# Antibody substitutions against a peptidase M15A domain protein

Target, a peptidase M15A C-terminal domain-containing protein: MLNKYFKRKEFACRCGCGTSTVDAELLQVVTDVREHFGVPVVITSGHRCSNHNRRVGGAASSMHMTGKAADIKVSGVLPSTVATYLEEKYPSQYGIGRYNSFTHIDVRDGKARWRG

Starting antibody Fv: VH: EVQLLESGGGLVQPGGSLRLSCAASGFTSSDYYMSWVRQAPGKGLEWVSSIFAAGGYTYYADSVKGRFTISRDNSKNTLYLQMNSLRAEDTAVYYCARRNIPSSLEEPFTIVWGQGTTVTVSS VL: QAVLTQPASLSASPGASASLTCTLRSGINVGGYNVYWYQQKPGSPPQYLLRYLSDALKQQGSGVPSRFSGSKDASANAGILLISGLQSEDEADYYCMILYNNAWVFGGGTKLTVL

Numbering runs sequentially along each chain, and antibody residues are marked heavy or light.

The site centres on target Arg34 to Phe37, at the end of a helix, and the following loop at Gly38 and Val39. The heavy chain also reaches target loop residues Lys4, Tyr5 and Ser75, while the light chain meets another helix at Thr84, Tyr85 and Glu88. All structures and binding effects here are computed, not measured.

The starting antibody is the first working design.

## Heavy F52N/Y59T

Problem: What follows when two CDR-H2 aromatics become small and polar?

Solution: Predicted affinity falls sharply. Neither heavy Phe52 nor Tyr59 has a steady target contact, and the mutant cannot be placed reliably, so contacts leave the loss unexplained.

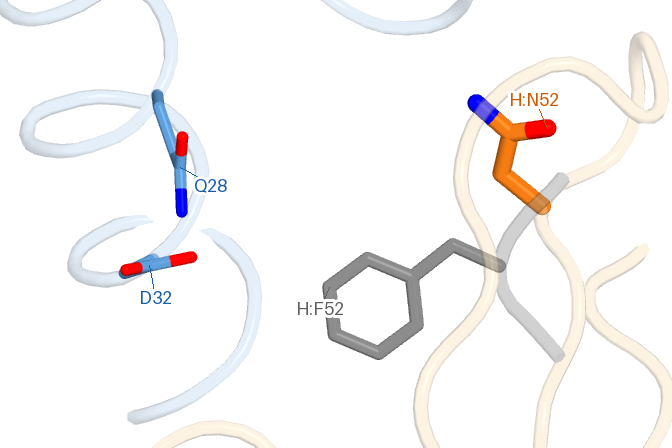
Heavy F52N near target Gln28 and Asp32, with the old side chain gray, the new orange and target residues blue. Here and below, any dashes link polar atoms that lie close in one sampled model; the description keeps to bonds found in a majority of the models.

## Light Y33L/L99S

Problem: How do smaller side chains fare in CDR-L1 and CDR-L3?

Solution: Computed binding goes far down. In the working design, light Tyr33 rests against target His36 and Tyr85, while light Leu99 only grazes the site. Lost aromatic packing is a plausible cause, but the mutant has no dependable pose to inspect.

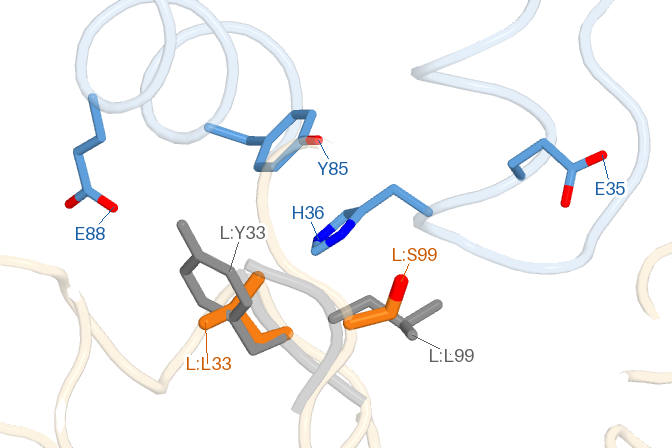
Light Y33L/L99S overlaid on the earlier pose, near target Glu35, His36 and Tyr85.

## Light N34S/N102E

Problem: What if asparagines in CDR-L1 and CDR-L3 become serine and glutamate?

Solution: Predicted affinity is much lower, and the pose is uncertain. Light Asn34 hydrogen-bonds to the backbone of target Phe37, which serine may not reach. Light Glu102 could also bring negative charge near target Asp32.

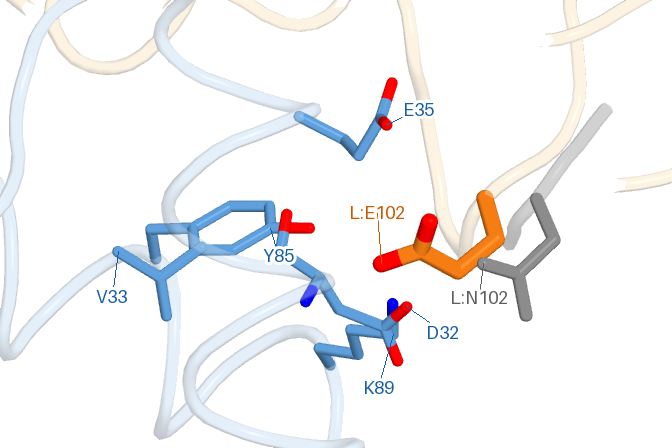
Light N102E overlaid on the earlier pose, near target Asp32, Glu35 and Lys89.

## Heavy A54V/P102D

Problem: What do valine in CDR-H2 and aspartate in CDR-H3 do together?

Solution: Computed binding goes down steeply, leaving no trustworthy pose. Heavy Ala54 just brushes target Lys4, whereas heavy Pro102 lies against target Gly38 and hydrogen-bonds through its backbone to Arg34. A charge may be costly to bury there.

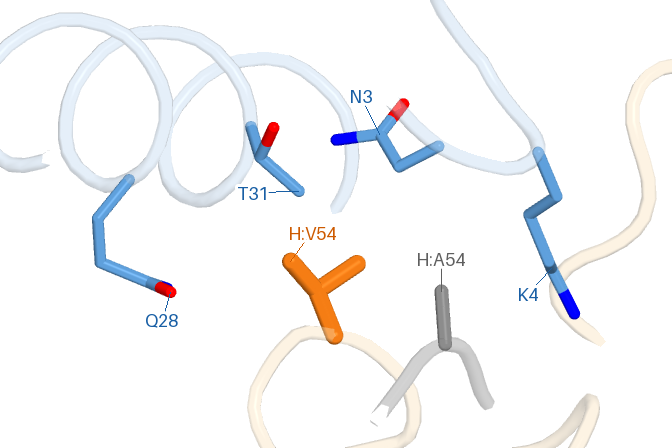
Heavy A54V near target Asn3, Lys4, Gln28 and Thr31.

## Heavy Y59F/P102E

Problem: Suppose CDR-H2 loses a hydroxyl while the same proline becomes glutamate?

Solution: Again predicted affinity falls a long way, with no reliable pose. Heavy Tyr59 has no steady target partner, so suspicion falls on the acid near target Gly38, although neither substitution is tested alone.

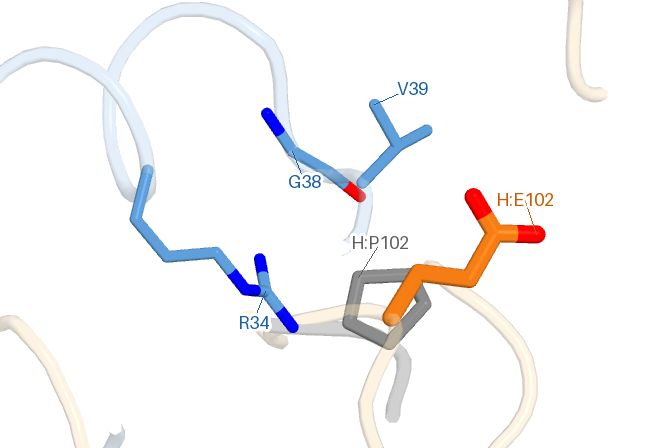
Heavy P102E near target Arg34, Gly38 and Val39.

## Heavy F52I/P102G and light Y33F

Problem: What comes of isoleucine in CDR-H2, glycine in CDR-H3 and phenylalanine in CDR-L1?

Solution: The mutant has far lower predicted affinity and an unsettled pose. Glycine removes the ring that meets target Gly38 and may loosen CDR-H3, though the other substitutions could contribute. The starting antibody remains the working design.

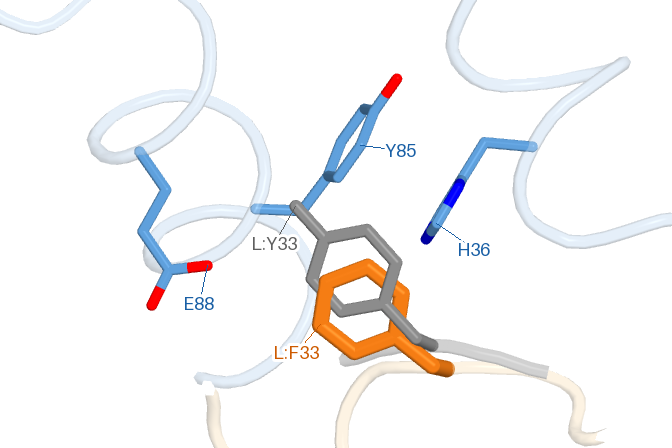
Light Y33F near target His36, Tyr85 and Glu88.

## Heavy R99Y and light G32A

Problem: What happens when a CDR-H3 arginine becomes tyrosine and CDR-L1 gains a methyl group?

Solution: Predicted affinity rises sharply, and both substitutions enter the working design. Light Ala32 keeps glycine's backbone hydrogen bond to target His36 and adds packing against Tyr85. Heavy Arg99 only skims target Glu35, and its replacement finds no steady partner.

Elsewhere, heavy Tyr33 gains a hydrogen bond to target Tyr5, and light Leu57 settles against target Val39. The methyl plausibly fills a small gap, but the gain belongs to the pair.

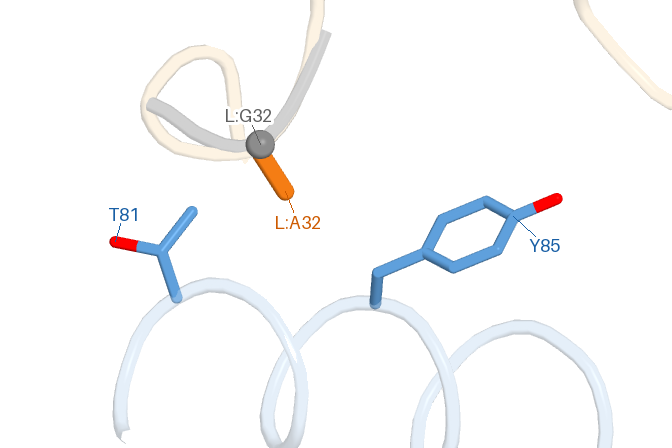
Light G32A near target Thr81 and Tyr85.

## Heavy Y57R and light N34P

Problem: How does arginine in CDR-H2 combine with proline in CDR-L1?

Solution: Computed binding goes up, and both are carried forward. Where heavy Tyr57 has no steady contact, arginine forms salt bridges with target Asp32 and Glu35, an acidic patch on the helix. Light Pro34 trades asparagine's hydrogen bond to target Phe37 for packing against His36. Charge pairing, a stiffer loop or both may account for the gain.

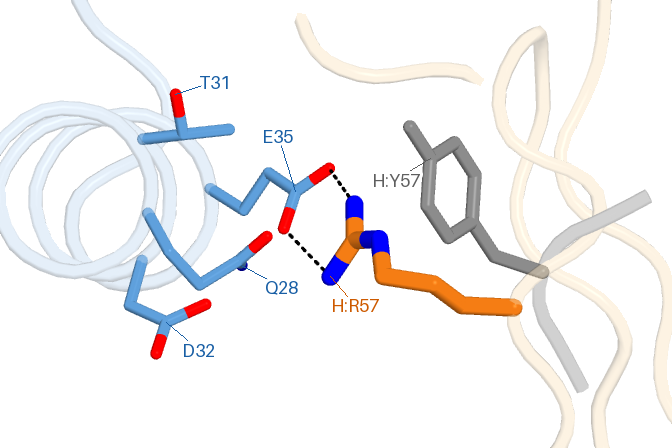
Heavy Y57R near target Asp32 and Glu35, with the old binder overlaid on the new pose.

## Heavy G55N/Y99R/P102L

Problem: What if CDR-H2 gains asparagine while CDR-H3 regains arginine and swaps proline for leucine?

Solution: Predicted affinity is higher, so all three join the working design. Unlike their predecessors, heavy Asn55 hydrogen-bonds to target Gln28, and heavy Arg99 to the backbone of target Glu35 and His36. Exposed carbonyls at a helix end generally suit arginine.

Heavy Leu102 keeps the backbone bond to target Arg34, adds a backbone-to-backbone bond with Gly38 and packs against Val39. Leucine offers an amide hydrogen that proline lacks, which may explain the new bond. Together the gains apparently outweigh heavy Tyr33 losing target Tyr5 and Glu35.

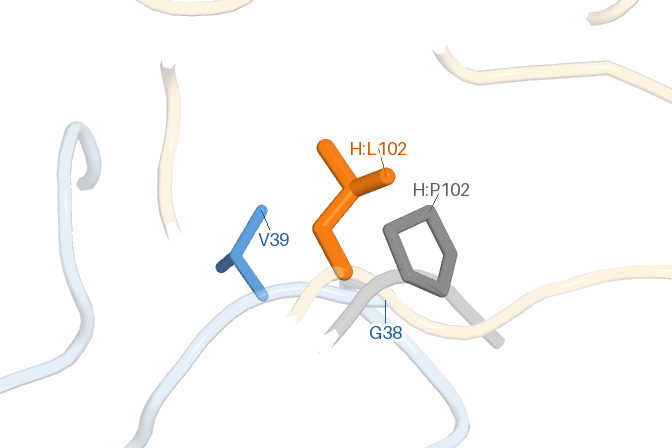
Heavy P102L near target Gly38 and Val39.

## Heavy L102F/L105I and light Y33E

Problem: What results from reshaping two CDR-H3 leucines and making a CDR-L1 tyrosine acidic?

Solution: Computed binding goes far down, with no credible pose. In the working design, both leucines touch target Val39, while light Tyr33 packs against target His36 and Tyr85 and hydrogen-bonds to Glu88. Glutamate sacrifices the ring and may repel that acid.

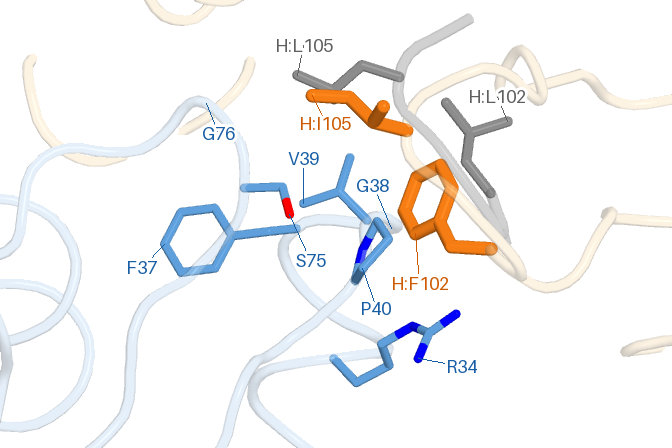
Heavy L102F/L105I overlaid on the earlier pose, near target Gly38, Val39 and Ser75.

## Heavy I101N and light L53M/L99Y

Problem: How does asparagine in CDR-H3 fare alongside methionine in CDR-L2 and tyrosine in CDR-L3?

Solution: Predicted affinity falls steeply. Heavy Ile101 nestles among target Tyr5, Arg34, Glu35 and Gly38. Asparagine hydrogen-bonds to Tyr5 and Glu35 but packs only against Tyr5. Light Met53 keeps target Phe37 and loses Val77, and light Tyr99 stays marginal. New polar bonds seem a poor exchange for nonpolar packing here.

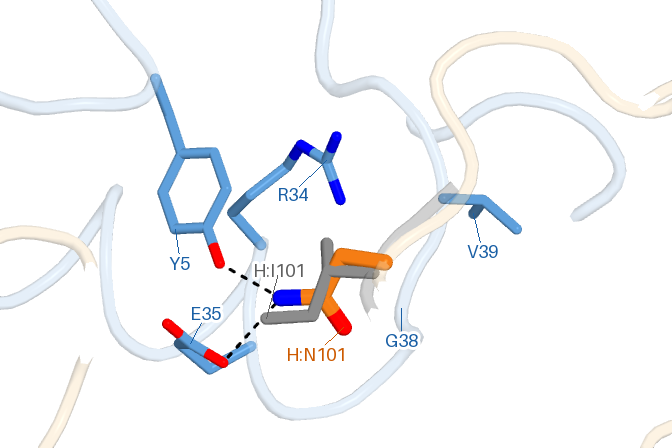
Heavy I101N near target Tyr5, Arg34, Glu35 and Gly38.

## Heavy A54G and light N29S

Problem: What does trimming one side chain each in CDR-H2 and CDR-L1 do?

Solution: Predicted affinity is about unchanged, and the working design stays. Heavy Gly54 gives up packing against target Tyr5 but bonds through its backbone to Glu35. Light Ser29 loses target Thr84 but adds a hydrogen bond to Glu88. These trades may roughly cancel.

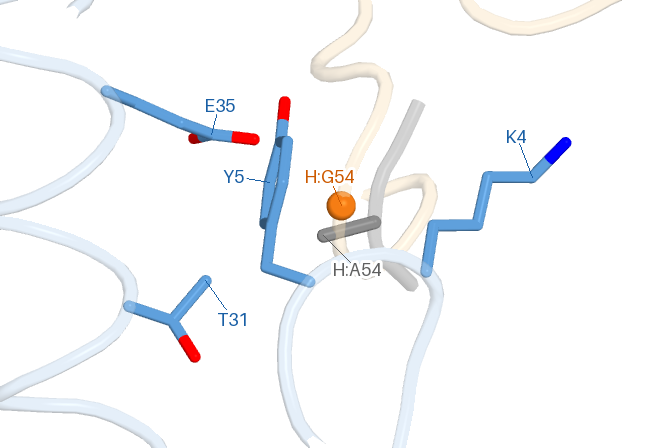
Heavy A54G near target Tyr5 and Glu35.

## Heavy I101Y/L102F and light R51K

Problem: What if CDR-H3 takes two aromatics and a framework arginine becomes lysine?

Solution: Much lower predicted affinity results. Heavy Tyr101 retains only target Gly38, and heavy Phe102 only the backbone bond to target Arg34. Heavy Leu105 loses target Val39 and Ser75, suggesting that the rings displace the loop. Light Lys51 also lacks arginine's hydrogen bond to the backbone of target Phe37.

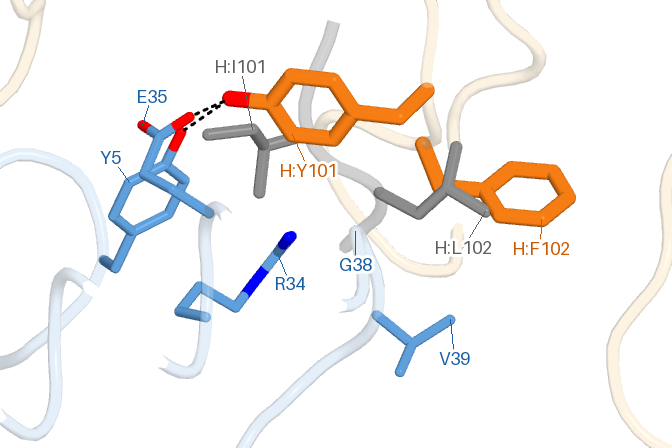
Heavy I101Y/L102F near target Tyr5, Arg34 and Gly38, with the old binder overlaid on the new pose.

## Heavy A54W and light P34Y

Problem: How do large aromatics behave at two compact positions in CDR-H2 and CDR-L1?

Solution: Computed binding goes down sharply. Heavy Trp54 leaves target Tyr5 for Asn3, Gln28 and Thr31, while light Tyr34 hydrogen-bonds to target Phe37 but loses His36. The bulk may shift the interface, since heavy Asp31 loses its salt bridge to target Lys4, heavy Phe52 its packing against Glu35, and heavy Arg99 its bond to His36.

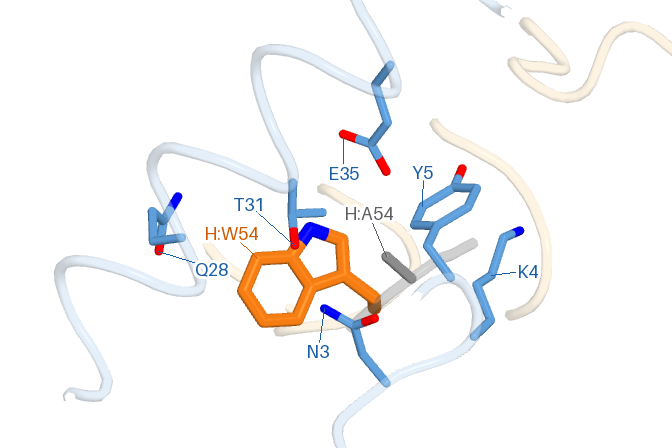
Heavy A54W near target Asn3, Tyr5, Gln28 and Thr31.

## Heavy L105Y and light N29K/N101W

Problem: What follows from larger side chains in CDR-H3, CDR-L1 and CDR-L3?

Solution: Predicted affinity falls. Light Lys29 adds packing against target Glu88, and light Trp101 newly reaches target Tyr85, Glu88 and Lys89. Heavy Tyr105, however, loses target Val39 and scarcely meets Ser75. Leucine's fit may matter more than the added contacts.

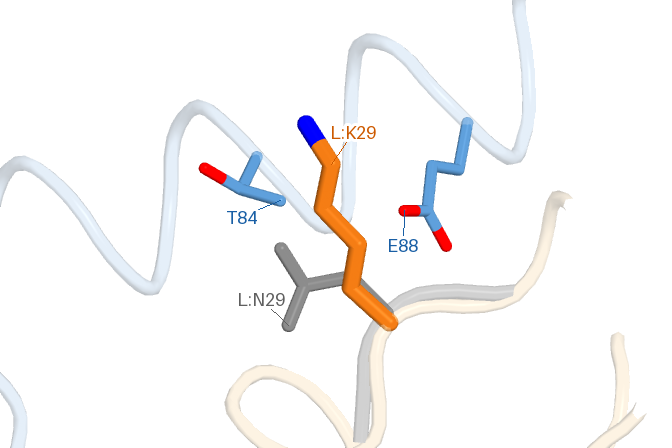
Light N29K near target Thr84 and Glu88.

## Light N29H/A32V/L57N

Problem: What do histidine and valine in CDR-L1 do with asparagine in CDR-L2?

Solution: Computed binding goes down. Light Val32 adds target Thr81, but light His29 loses target Thr84, and light Asn57 only grazes target Val39, where leucine packs. Heavy Arg99 also loses its bond to target His36. Uncovering the nonpolar Val39 may contribute.

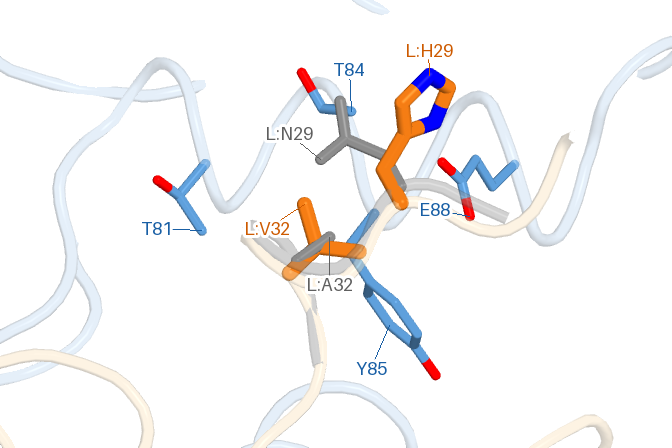
Light N29H/A32V near target Thr81, Thr84, Tyr85 and Glu88.

## What the target wants

The best design carries heavy G55N/Y57R/P102L and light G32A/N34P, with far higher predicted affinity than the start and a confidently modelled interface.

Its sequence: VH: EVQLLESGGGLVQPGGSLRLSCAASGFTSSDYYMSWVRQAPGKGLEWVSSIFAANGRTYYADSVKGRFTISRDNSKNTLYLQMNSLRAEDTAVYYCARRNILSSLEEPFTIVWGQGTTVTVSS VL: QAVLTQPASLSASPGASASLTCTLRSGINVGAYPVYWYQQKPGSPPQYLLRYLSDALKQQGSGVPSRFSGSKDASANAGILLISGLQSEDEADYYCMILYNNAWVFGGGTKLTVL

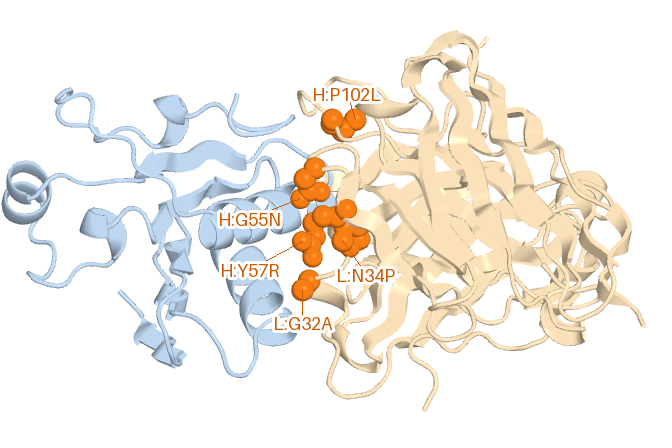
The final complex, with the target pale blue, the binder pale orange and side chains that differ from the start as orange spheres.

Substitutions come in groups, so preferences at single positions are inferences. The predictions favor aliphatic side chains around target Gly38 and Val39: heavy Ile101, Leu102 and Leu105, with light Leu57. They favor arginines at heavy 99 and light 51 to hydrogen-bond to the target backbone from Glu35 to Phe37.

Around target His36 and Tyr85, they favor compact light Ala32 and Pro34 flanking aromatic Tyr33. On the other flank, heavy Asp31 pairs with target Lys4, heavy Phe52 covers target Glu35, and heavy Asn55 and Arg57 meet target Gln28, the arginine no longer showing its earlier salt bridges.

The predictions disfavor mutants with aromatics at heavy 101, 102 or 105, acids at heavy 102, large rings at heavy 54 and light 34, or replacements for heavy Phe52 or light Tyr33. Extra contacts appear to help only while the central packing and backbone bonds survive.